User: What surface of this Sphingomonadales globin does the antibody Fv cover?

Target: MKTTENALAAILEESLYAVSANDEDITPRFFERFFALHPGQRANFFHPNITCGAMVNEILQSLLGLATQESWVPTSIQSLVIAHRSYGDIPLALYDEALDLLVETLALAAGERWTTQYDAAWRTQCAELKIMIARAH

Starting antibody: VH: EVQLVESGGGLVQPGGSLRLSCAASGFGLLIKELHWVRQAPGKGLEWVASIFDVLLKTSYADSVKGRFTISADTSKNTAYLQMNSLRAEDTAVYYCARNRKKSLDYWGQGTLVTVSS VL: DIQMTQSPSSLSASVGDRVTITCRASQSISNDLAWYQQKPGKAPKLLIYSASSLESGVPSRFSGSRSGTDFTLTISSLQPEDFATYYCQQFYTFVATFGQGTKVEIK

Reply: It covers a mostly helical face, where the globin's hydrophobic L16, V19, I26 and L60 lie among polar residues, including acidic E13, D23 and D25. Heavy-chain CDR-H1 and CDR-H2 cover the hydrophobic patch, while CDR-H3 arginines pair with target D23.

All structures and binding outcomes here are computed predictions, not measurements. Numbering is sequential along each chain, and each round modifies the template, meaning the best design so far.

User: What do heavy-chain I31N and E33I do in CDR-H1?

Reply: They are expected to reduce affinity. Heavy-chain I31 nestles against target L16, V19, S20 and I26, whereas asparagine keeps only I26 and loses the backbone hydrogen bond to S20. Position 33 trades its hydrogen bond to target Y17 for packing. Asparagine probably suits this greasy patch poorly, though either change could be responsible.

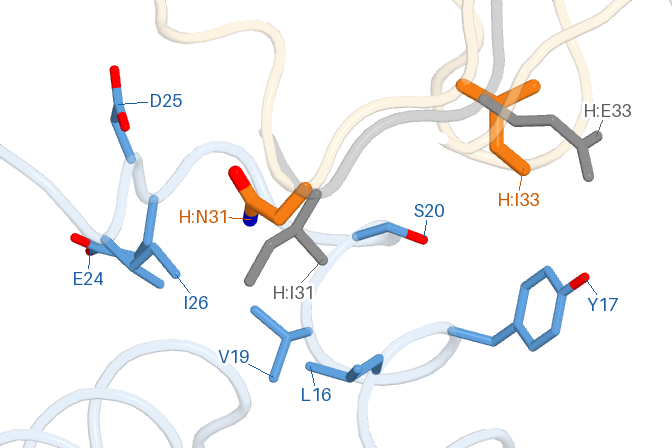
Heavy-chain I31N and E33I near target Y17, S20 and I26, with old side chains gray, new ones orange and target residues blue. Dashes in these pictures mark polar contacts in a single prediction; the text follows the consensus of the predictions, so the two can differ.

User: How about heavy-chain I31F, L56D and N99R, one in each CDR?

Reply: Predicted affinity is reduced. Phenylalanine reaches further, to target L60 and L106, but neighboring heavy-chain K32 loses its hydrogen bonds to the backbone of target S20 and N22. Neither new charge finds a lasting partner, and the three effects cannot be separated.

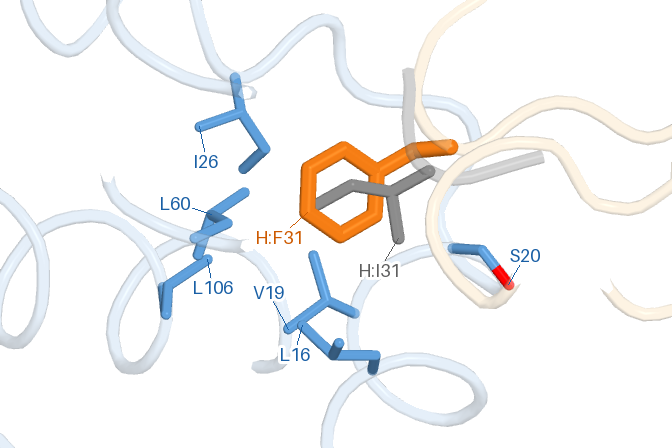
Heavy-chain I31F among target L16, I26, L60 and L106.

User: And heavy-chain R100N with K101F, in CDR-H3?

Reply: This pair is expected to reduce affinity too. Heavy-chain R100 forms a salt bridge with target D23 and hydrogen-bonds to the A21 backbone, while neither replacement holds a contact. That loss likely outweighs any relief from removing the lysine near positively charged target R113.

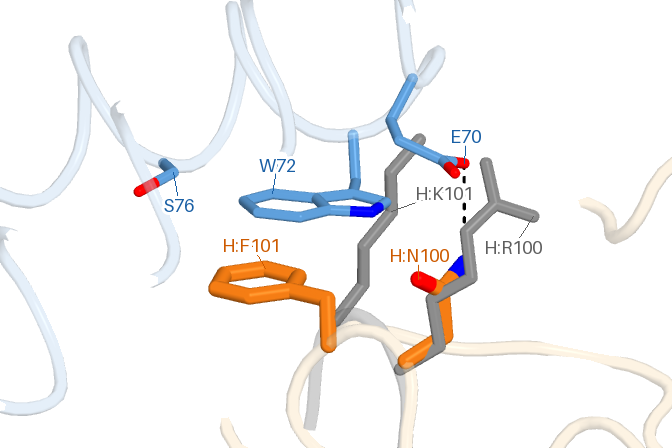
Heavy-chain R100N and K101F, with the old binder laid onto the new pose, and target E70, W72 and S76.

User: What does heavy-chain E33L do alone?

Reply: It is expected to reduce affinity. Leucine cannot make glutamate's hydrogen bond to target Y17, and heavy-chain L55 slips off target L16. New packing elsewhere does not compensate. The position may prefer a polar side chain, although the lost bond need not be the cause.

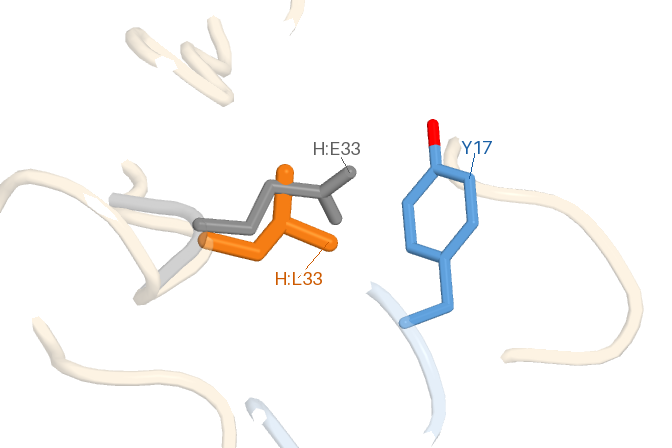
Heavy-chain E33L beside target Y17.

User: What about heavy-chain F52I and D53H in CDR-H2, plus light-chain F94V in CDR-L3?

Reply: A large reduction in affinity is expected. In the template, heavy-chain F52 rests on target L16 and Y17, heavy-chain D53 bonds through its backbone to target Q61, and light-chain F94 grazes target Y17. The variant cannot be placed reliably, so blaming the lost ring at 52 is only a guess.

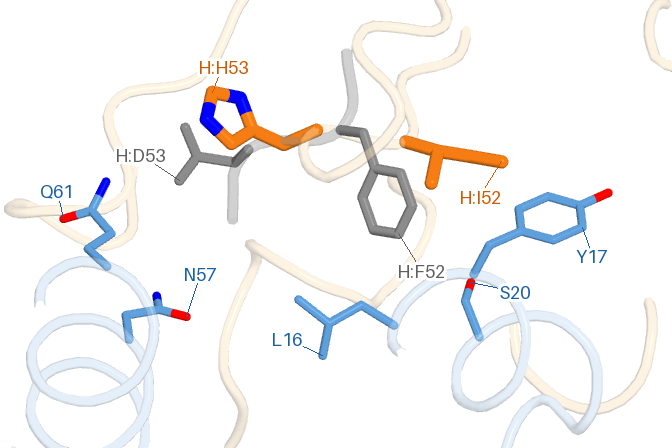
Heavy-chain F52I and D53H with target L16, Y17 and Q61.

User: And heavy-chain D53N by itself?

Reply: Expected affinity is about the same, so the template stays. The backbone hydrogen bond to target Q61 passes to heavy-chain V54, suggesting that the charge at 53 is dispensable. Heavy-chain E33 also loses its bond to target Y17, without evident cost.

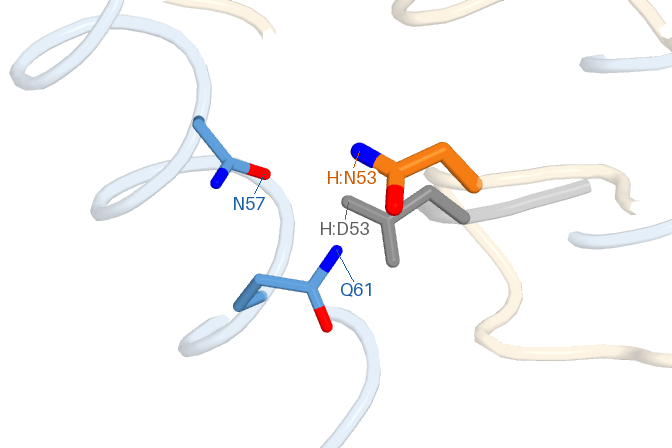
Heavy-chain D53N near target N57 and Q61.

User: What follows from heavy-chain V54I and L55R, also in CDR-H2?

Reply: They are expected to reduce affinity sharply. The original valine leans on target L60, and the leucine on target E13, L16, Y17 and L64. The variant's placement is too uncertain to read contacts from, but burying arginine on this largely hydrophobic surface is plausibly costly.

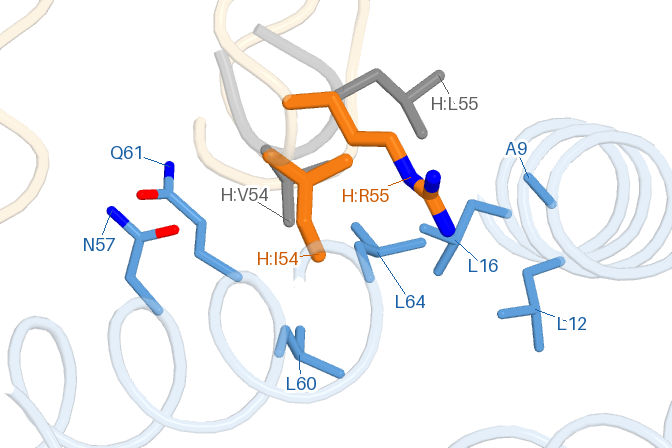
Heavy-chain V54I and L55R, laid onto the earlier design's pose, near target L16, L60 and L64.

User: How does light-chain F94D fare?

Reply: It is expected to enhance affinity, and joins the template. Phenylalanine only brushes target Y17, and aspartate has no stable contact. However, heavy-chain K57 now hydrogen-bonds to target Y17 and heavy-chain K101 meets target A21, so the benefit may be indirect.

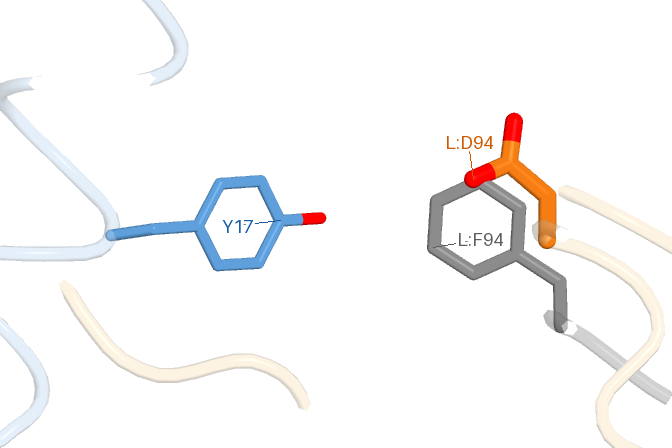
Light-chain F94D with target Y17.

User: What about heavy-chain V54H with R100L?

Reply: Predicted affinity falls far below the new template's. The changes put a larger, polar ring by the hydrophobic patch and remove the arginine that engages target A21 and D23. Either could hurt, and no dependable arrangement emerges to tell which.

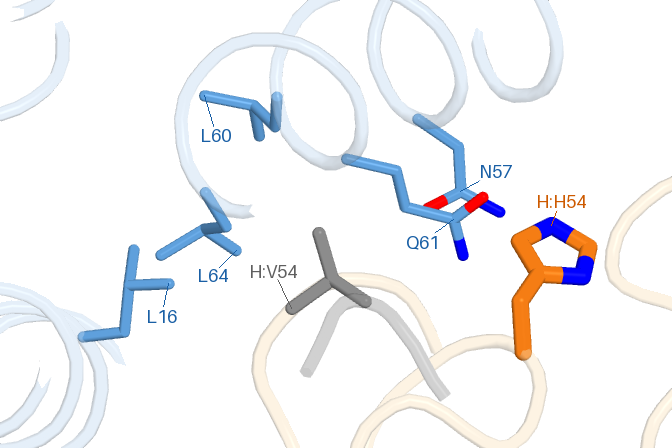
Heavy-chain V54H, laid onto the earlier design's pose, near target L16, L60 and Q61.

User: And light-chain S53T, in CDR-L2?

Reply: Affinity is expected to hold roughly steady. Neither serine nor threonine keeps contact with the globin, and the change is not carried forward.

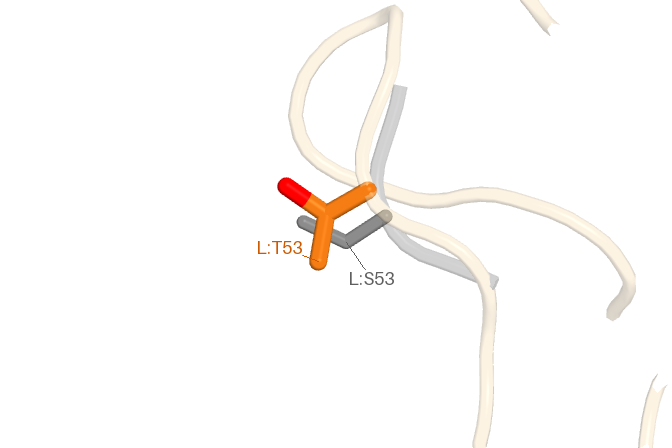
Light-chain S53T, with no target residue close enough to draw.

User: What comes of a round with heavy-chain G28E in CDR-H1 and L56Q in CDR-H2?

Reply: Enhanced affinity is expected, and both enter the template. Where glycine hardly reaches target D25, glutamate lies against D25 and T27, hydrogen-bonding to T27 and to the backbone of I26 and T27. Its own backbone bonds to D25. These gains plausibly outweigh the repulsion between the two acids and some lost packing by heavy-chain L30 and I31. Glutamine rests on target Q61 as leucine does, so glutamate looks the likelier contributor, though this round does not isolate it.

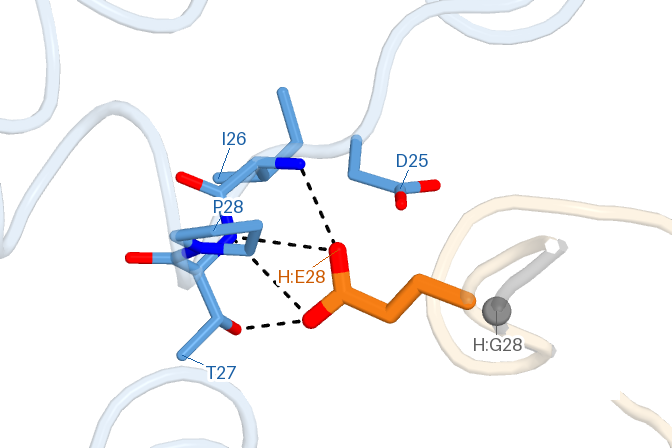
Heavy-chain G28E beside target D25, I26, T27 and P28.

User: What about heavy-chain L30K, I31L and E33K, all in CDR-H1?

Reply: Together they are expected to reduce affinity greatly. In the template, position 30 touches target V56 and N57, position 31 touches target V19 and I26, and position 33 bonds to target Y17. The variant has no trustworthy placement, but charging a packing residue and reversing another's charge are both plausible liabilities.

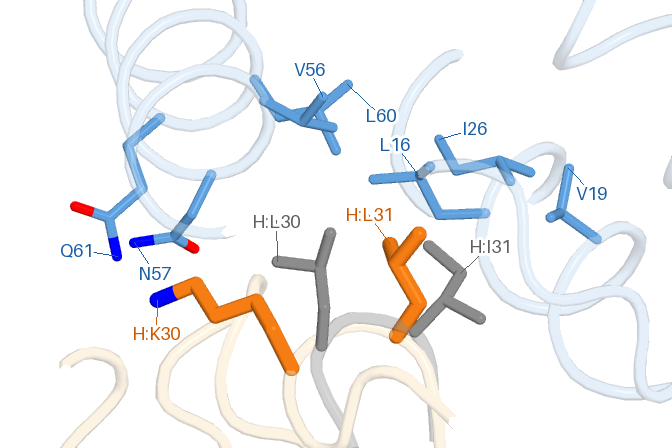
Heavy-chain L30K and I31L near target V19, I26, V56 and N57.

User: And heavy-chain I31F with light-chain N31D, in CDR-L1?

Reply: Little difference in affinity is expected, and neither is kept. Phenylalanine retains target I26 and gains L60, but gives up V19 and the backbone bond to S20, perhaps an even trade. The light-chain position makes no lasting contact either way.

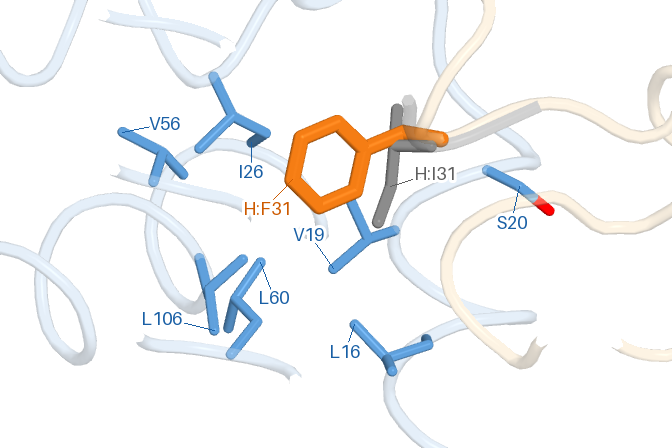
Heavy-chain I31F with target V19, S20, I26 and L60.

User: What if heavy-chain I31F comes with heavy-chain D53P and K101L?

Reply: That combination is expected to enhance affinity, and becomes the template. Phenylalanine again meets target I26 and L60, this time preserving the backbone bond to S20. Proline gives up the backbone bond to target Q61 but may stiffen CDR-H2. Leucine keeps lysine's contact with target A21 without placing a positive charge near R113. No single change can take the credit.

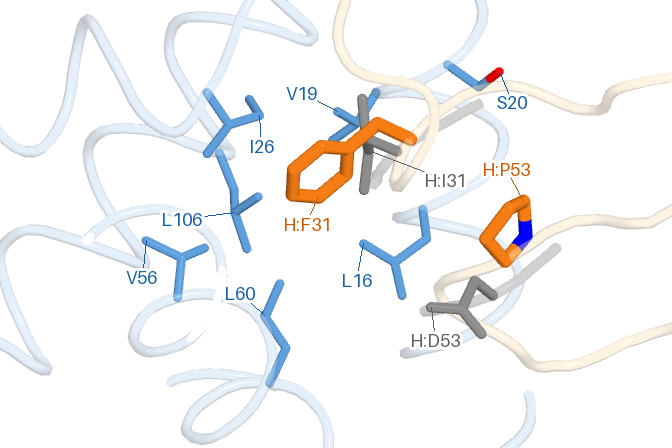
Heavy-chain I31F and D53P with target S20, I26 and L60.

User: How about heavy-chain E28N with light-chain A96V, in CDR-L3?

Reply: Reduced affinity is the prediction. Asparagine still engages target D25 but loses glutamate's hydrogen bonds and packing with I26 and T27. A new salt bridge from heavy-chain K32 to target D23 does not rescue it. Light-chain position 96 has no stable contact before or after, so the shorter, neutral side chain at 28 is the likelier cause.

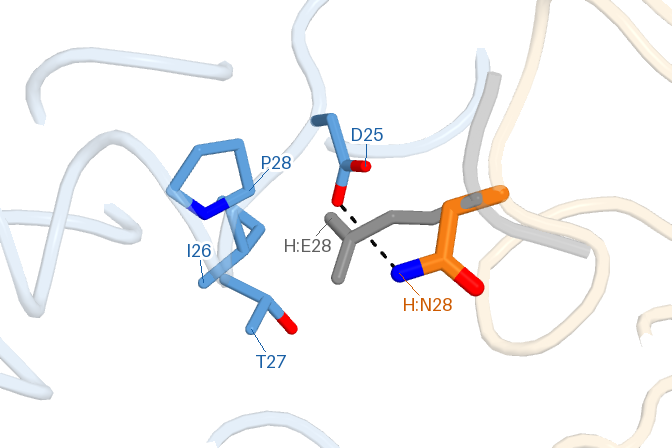
Heavy-chain E28N beside target D25, I26 and T27.

User: Which design is best overall?

Reply: It carries heavy-chain G28E, I31F, D53P, L56Q and K101L with light-chain F94D. Its modelled interface is confident, and its expected affinity is greatly enhanced over the start.

Final antibody: VH: EVQLVESGGGLVQPGGSLRLSCAASGFELLFKELHWVRQAPGKGLEWVASIFPVLQKTSYADSVKGRFTISADTSKNTAYLQMNSLRAEDTAVYYCARNRLKSLDYWGQGTLVTVSS VL: DIQMTQSPSSLSASVGDRVTITCRASQSISNDLAWYQQKPGKAPKLLIYSASSLESGVPSRFSGSRSGTDFTLTISSLQPEDFATYYCQQFYTDVATFGQGTKVEIK

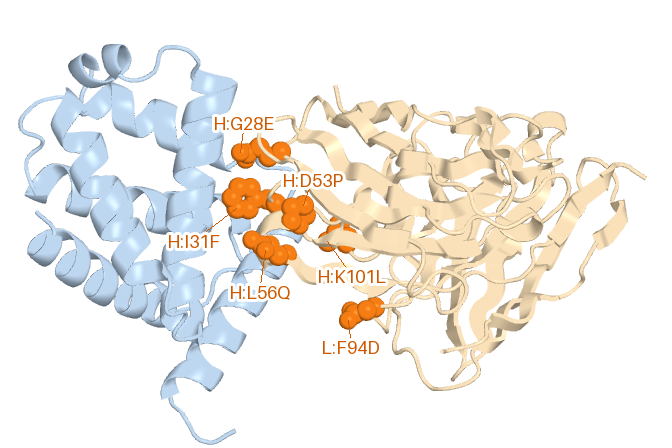
The whole final complex, with the target pale blue, the binder pale orange and side chains that differ from the start as orange spheres.

User: What does this target want from a binder?

Reply: The predictions favor a heavy-chain interface with a hydrophobic center and a polar rim. In the center, heavy-chain F31 covers target I26 and L60, while heavy-chain F52, V54 and L55 gather around target L16 and Y17. At the rim, they favor heavy-chain E28 bonding to target I26 and T27, heavy-chain K32 reaching the target backbone, and heavy-chain R98 and R100 beside target D23. Aspartate is preferred to phenylalanine at light-chain 94.

They disfavor leucine at heavy-chain 33. Judging only from combined changes, they also disfavor polar or charged replacements at heavy-chain 30, 31, 54 and 55, and losing the glutamate at 28, the ring at 52 or the arginine at 100.